Reshaping an antibody Fv against the FAD assembly factor SdhE

The target, SdhE from a Deltaproteobacteria bacterium: MDEERDIIIKKIRFHASKRSSLELELVLNRFLDRCLESFDCDELLSVEKLLSVDDLELSKAIFRKKSPPVEMEHGLWQRILDSIYEDE

The starting antibody: VH: EVQLQQFGAELVKPGASVKISCKASGYTLIFQRYDWVKQSHGKSLEWIGDILSVLAIAVYNQKFKGKATLTVDKSSSTAYMELRSLTSEDTAIYYCAREYRYYLKHWGQGTSVTVSS VL: DIVMTQSPSSLSVSAGEKVTMSCKSSQSLFDYYIGENDLAWYQQKPGQPPKLLISGASTRQSGVPDRFTGSGSGTDFTLTISSVQAEDLAVYYCQNVLSVPYTFGAGTKLELK

The starting site includes the target's hydrophobic F63, I84 and Y85 and its charged E23, R64 and D87. Antibody residues are always marked heavy or light, and unmarked residues belong to the target. Numbering is sequential along each chain, with no antibody scheme.

All structures and outcomes here are computed, and none has been checked by experiment. Each design builds on the current lead, initially the starting antibody, and its changes carry forward only if it takes the lead.

Heavy R101 touches Y85 and E88 and forms a salt bridge with D87. What would you anticipate for binding from heavy R101A?

Result: A predicted decline. The variant cannot be placed reliably on the target. Alanine is probably too short to reach Y85 and its acidic neighbors.

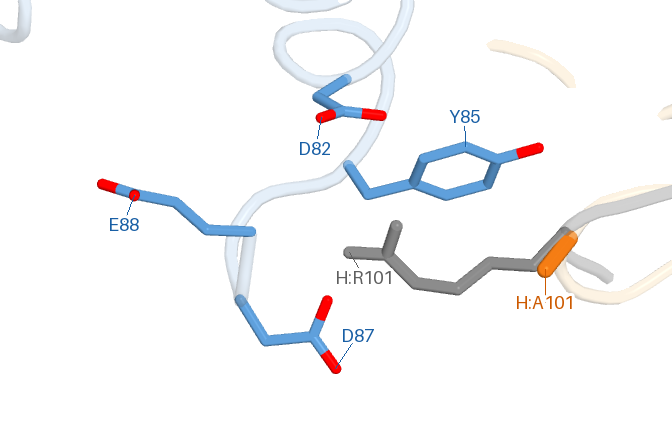
Heavy R101A on the earlier pose, with the old side chain gray, the new one orange, and target D82, Y85, D87 and E88 blue. The close-ups each come from a single predicted structure, whose polar contacts are dashed; some don't hold up in repeat predictions, and the text doesn't count them.

Light I34 only grazes Q78. Is light I34F an improvement or a regression?

Result: A predicted improvement, and the new lead. Phenylalanine rests against K65, K66, W77, Q78 and L81, suggesting that its ring fills a partly hydrophobic patch that isoleucine misses.

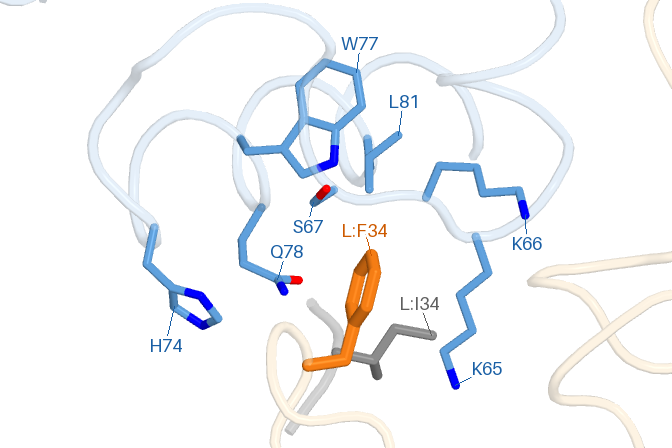
Light I34F on the new pose, with K65, K66, W77, Q78 and L81.

Heavy I57 touches L56, heavy R101 now pairs with D82, heavy Y102 contacts I62 through K65 and Y85, and light D38 pairs with K65. What happens with heavy I57Y, R101K and Y102Q plus light D38Y?

Result: Predicted binding goes down, and no dependable pose emerges. Losing a buried ring or a salt bridge could be responsible, but no change is isolated.

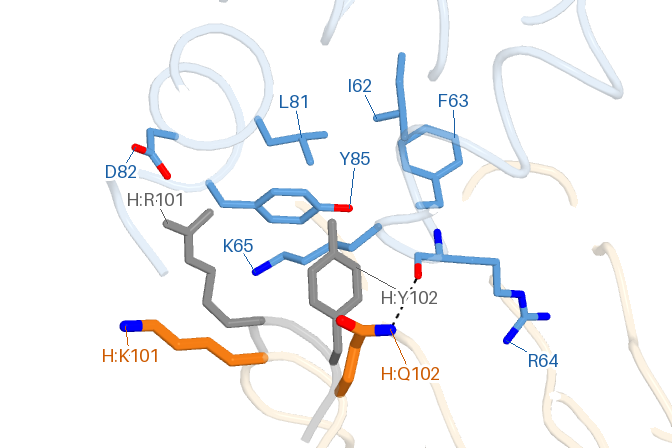
Heavy Y102Q and R101K, with F63, R64, K65, D82 and Y85.

Heavy I57 still touches L56, and heavy R101 meets D82 and Y85. Do heavy I57D and R101Y leave binding increased, decreased or unchanged?

Result: Increased in the prediction, so both carry forward. The aspartate forms a salt bridge with R64, while the tyrosine lies against Y85 and hydrogen-bonds to D82. Charge pairing and aromatic packing may both contribute.

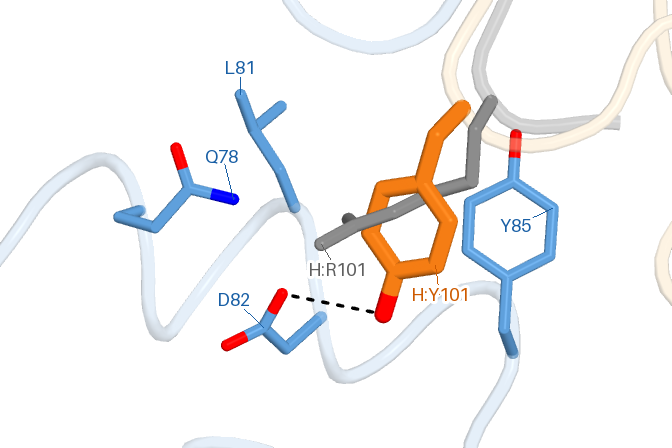
Heavy R101Y, with Q78, L81, D82 and Y85.

Heavy L52 sits against F63 and R64, and heavy Y100 against Y85 and E88. Is combining heavy L52R and Y100G neutral?

Result: No, it is predicted to be strongly detrimental, with no reliable pose. Arginine may be repelled by R64, and glycine may loosen heavy CDR3 while removing a packing surface.

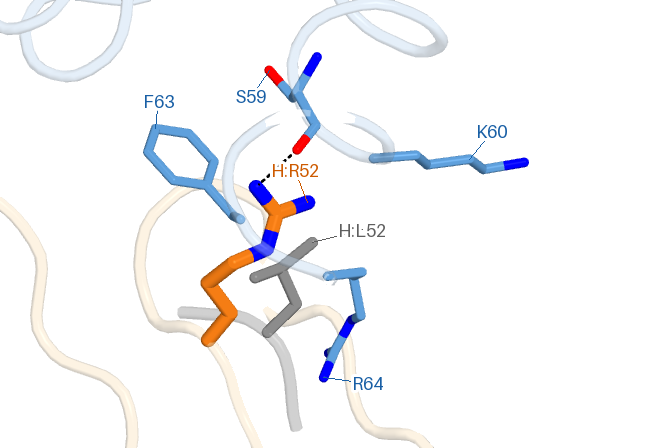
Heavy L52R, with S59, K60, F63 and R64.

In CDR1, heavy T28 touches D87 and heavy F31 touches E23. What would you expect from heavy T28V with F31L?

Result: Essentially no change in predicted binding. Neither new residue holds a steady contact, so the old contacts seem dispensable.

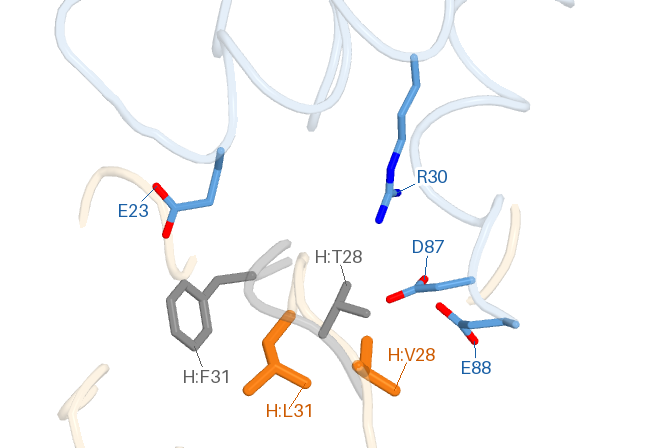
Heavy F31L and T28V, with E23, R30, D87 and E88.

Heavy L29 has no lasting contact with the target. Is heavy L29F a step forward or back?

Result: A predicted step back. The ring finds no steady partner either. Contacts shift elsewhere, with heavy L55 leaving L56 and heavy Y102 leaving F63, so its bulk may disturb the fit.

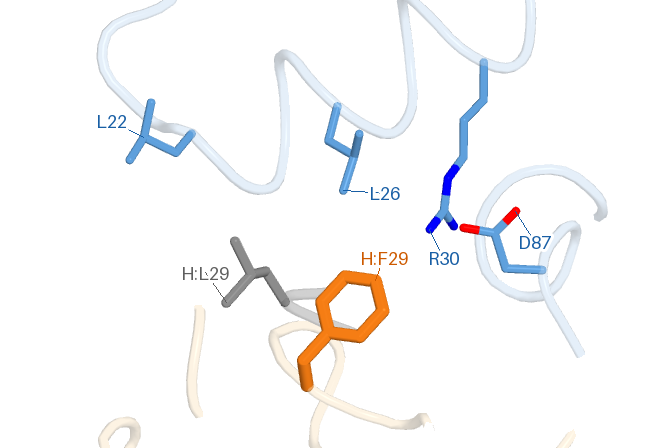
Heavy L29F, with L22, L26, R30 and D87.

Heavy L29 remains unengaged, while heavy Y101 packs and hydrogen-bonds with D82 and Y85. What happens with heavy L29I and Y101T?

Result: Modelled binding goes down. Isoleucine reaches L26, but threonine only brushes Y85 and loses D82. The missing tyrosine contacts plausibly outweigh the gain.

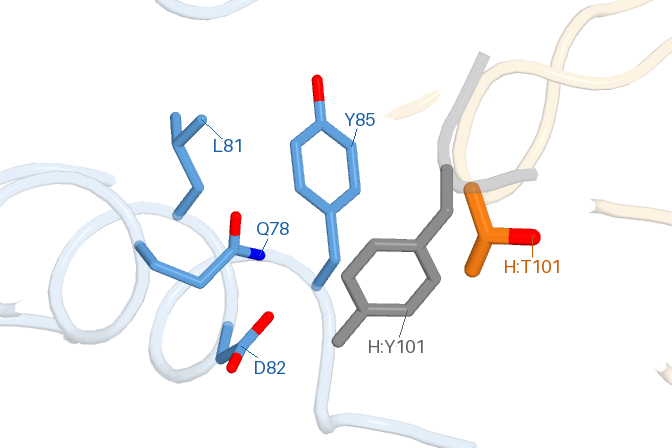
Heavy Y101T, with Q78, L81, D82 and Y85.

Heavy E99 grazes Y85, heavy Y101 holds D82 and Y85, light D31 grazes K65, and light Y33 covers S67, P68, H74 and W77. How would you classify binding after heavy E99D and Y101H with light D31I and Y33L?

Result: Decreased, by prediction. Heavy D99 gains a hydrogen bond to Y85, but heavy H101 lacks the one to D82. Light L33 keeps only P68 and H74, and light I31 has no steady partner. The cost cannot be assigned to one change.

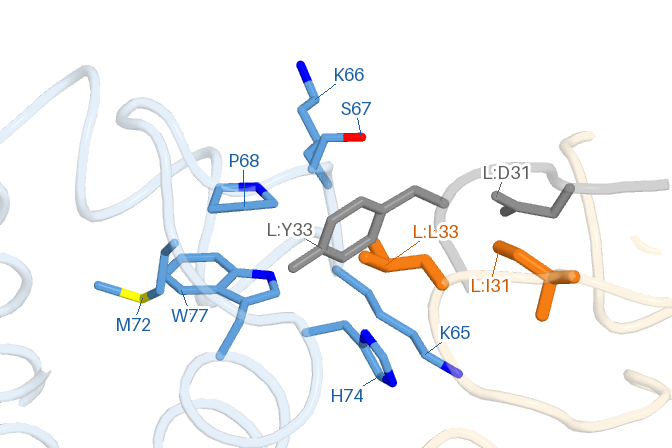
Light Y33L and D31I, with K65, S67, P68, H74 and W77.

Heavy L55 lies against L56 and S59, and light D38 forms a salt bridge with K65. Is heavy L55D with light D38M neutral?

Result: No, it is computed to be detrimental. Heavy D55 scarcely reaches L56 and S59, and light M38 touches K66 instead of K65. A charge beside leucine and a lost salt bridge are both plausible costs.

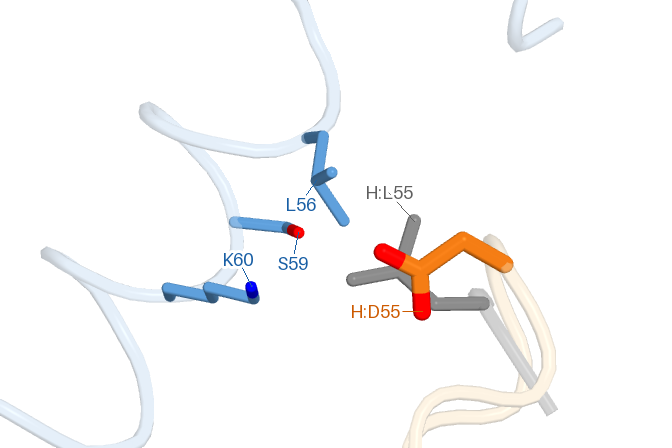
Heavy L55D, with L56, S59 and K60.

Heavy F31 rests on E23. What would you anticipate from heavy F31N?

Result: Essentially no predicted change. Asparagine just skims I84 and Y85. With leucine also tolerated, this position appears not to need a ring.

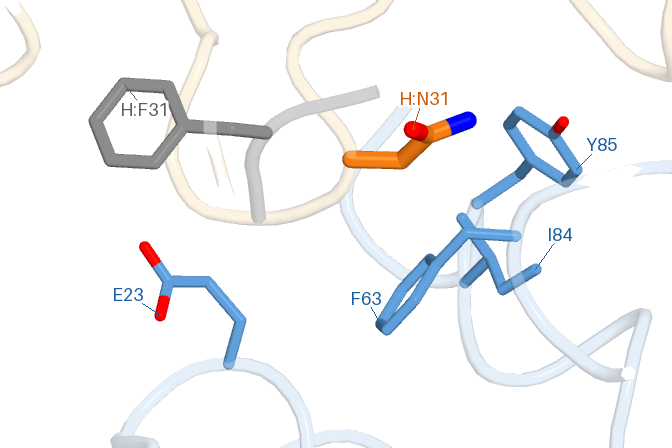
Heavy F31N, with E23, F63, I84 and Y85.

Heavy R33 grazes R64, heavy V54 touches E23 and F63, heavy Y100 touches Y85 and E88, and heavy Y102 contacts I62 through K65 and L81. Are heavy R33I, V54M, Y100K and Y102W together an improvement or a regression?

Result: A predicted improvement, and all four join the current lead. Isoleucine and methionine both meet F63, with methionine also touching E23 and L24. Lysine forms a salt bridge with D87, and tryptophan lies against R64, K65 and L81. Better hydrophobic cover and charge matching may share the credit.

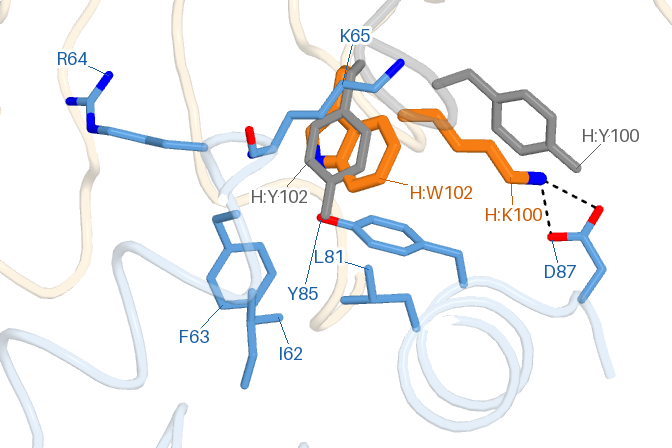
Heavy Y102W and Y100K, with R64, K65, L81, Y85 and D87.

Heavy Y103, in CDR3, hardly reaches K65. What happens to binding with heavy Y103E?

Result: It is expected to stay put. Glutamate makes no lasting contact, even with the oppositely charged K65, so the position seems peripheral.

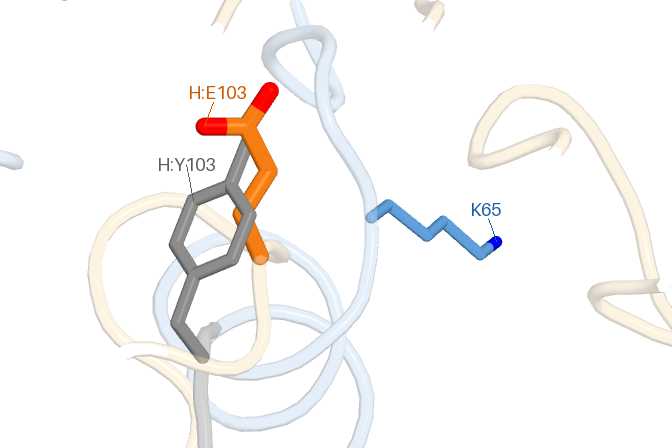
Heavy Y103E, with K65.

Light Y33 covers S67, P68, H74 and W77, and its backbone hydrogen-bonds to H74. Is binding increased, decreased or unchanged by light Y33F?

Result: Unchanged in the model. Phenylalanine keeps all these contacts, which suggests that the hydroxyl adds little.

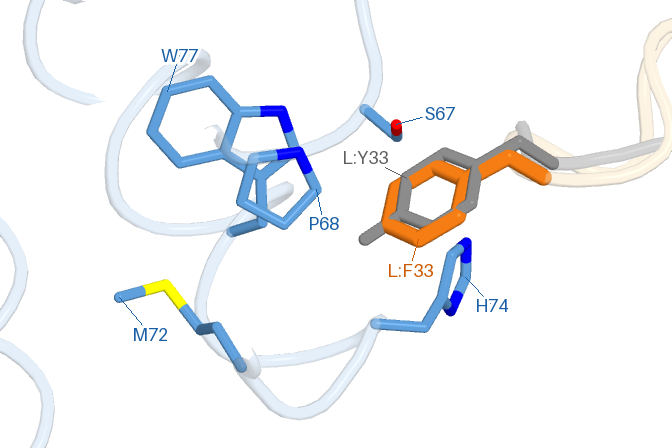
Light Y33F, with S67, P68, H74 and W77.

Heavy M54, in CDR2, nestles against E23, L24 and F63. Is heavy M54H neutral?

Result: No, it is predicted to be detrimental. Histidine keeps E23 and F63 and gains a hydrogen bond to S59, but loses L24. A flexible, nonpolar side chain probably suits this spot better.

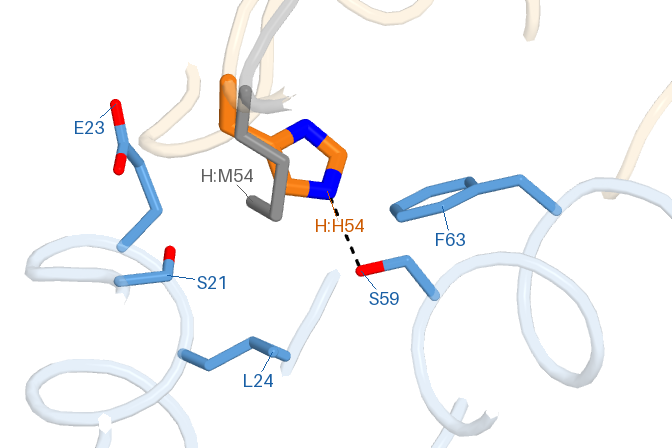
Heavy M54H, with E23, L24, S59 and F63.

In the current lead, heavy L29 touches L26 and V27, and heavy I30 touches I84 and Y85. What would you expect from heavy L29F with I30T?

Result: A predicted decline. Phenylalanine meets E23 instead, threonine has no steady contact, and heavy K100 loses its salt bridge with D87. The loop seems to give up two hydrophobic footholds.

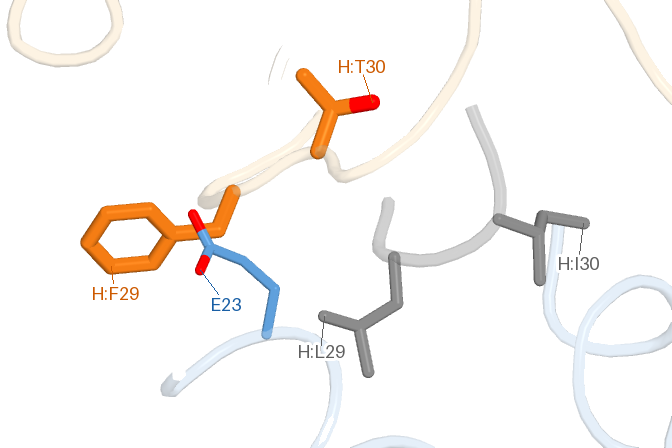
Heavy L29F and I30T on the new pose, with E23.

Heavy I30 sits against I84 and Y85. Is heavy I30T alone an improvement or a regression?

Result: A predicted regression. Threonine touches the same two residues, so the contacts do not explain it. A smaller, more polar side chain may cover them less well.

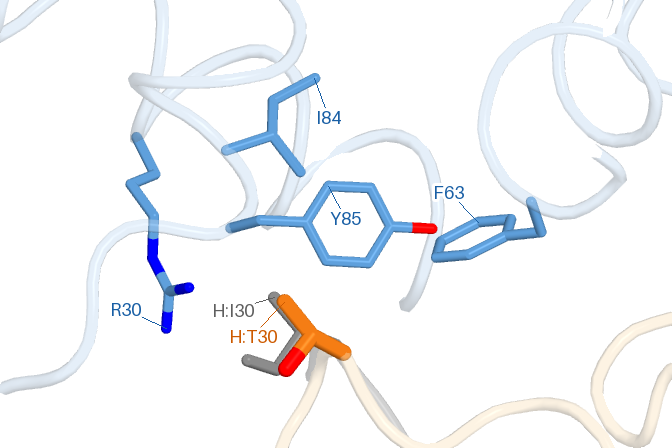
Heavy I30T, with R30, F63, I84 and Y85.

Light Y33 still lies across S67, P68, H74 and W77. What happens to binding with light Y33R?

Result: Predicted binding goes up, and this design takes the lead. Arginine leaves that patch to lie along K65 and hydrogen-bond to its backbone. Heavy Y27 and I30 also gain contacts with the target's R30, so the benefit may be partly indirect.

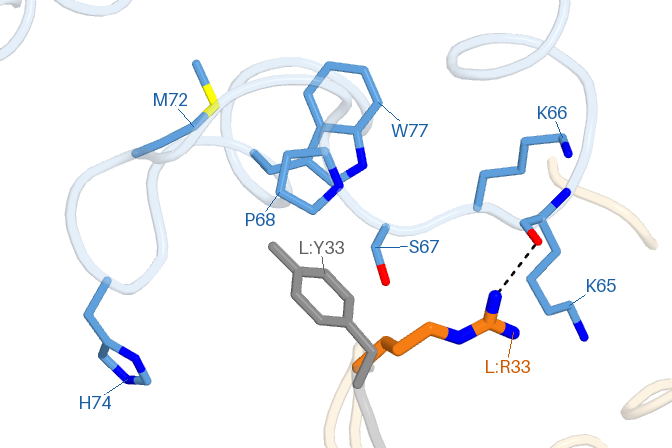
Light Y33R, with K65, S67, P68, H74 and W77.

That design is the best overall, carrying heavy R33I, V54M, I57D, Y100K, R101Y and Y102W with light Y33R and I34F. It is predicted to be far better than the start, with moderate confidence in the modelled interface.

Its sequence: VH: EVQLQQFGAELVKPGASVKISCKASGYTLIFQIYDWVKQSHGKSLEWIGDILSMLADAVYNQKFKGKATLTVDKSSSTAYMELRSLTSEDTAIYYCAREKYWYLKHWGQGTSVTVSS VL: DIVMTQSPSSLSVSAGEKVTMSCKSSQSLFDYRFGENDLAWYQQKPGQPPKLLISGASTRQSGVPDRFTGSGSGTDFTLTISSVQAEDLAVYYCQNVLSVPYTFGAGTKLELK

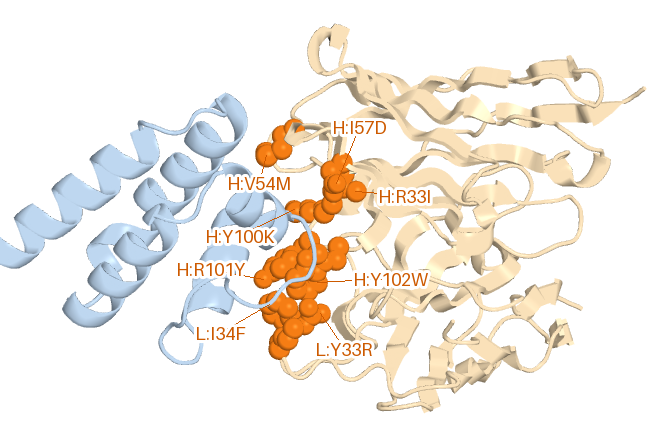
The final complex, with the target pale blue, the antibody pale orange, and side chains that differ from the start as orange spheres.

What does this target want from a binder? The predictions favor aromatic rings around L81: light F34 beside W77, heavy W102 beside K65, and heavy Y101 against Y85 with a hydrogen bond to D82. They favor nonpolar side chains at heavy 33, 52 and 54 around F63, heavy 55 on L56, heavy 29 on L26 and V27, and heavy 30 on I84 and Y85.

Around that packing they favor matched charges, with heavy D50 and D57 facing R64, heavy K100 facing D87 and light D38 facing K65, plus light R33 reaching the K65 backbone. Only light I34F and Y33R show gains on their own, since the other gains come in groups.

The predictions argue against small residues at heavy 101, phenylalanine at heavy 29, and polar replacements at heavy 30 and 54. With less certainty, they also discourage charges at heavy 52 and 55 and the loss of light D38. Heavy 28, 31 and 103 appear tolerant of change.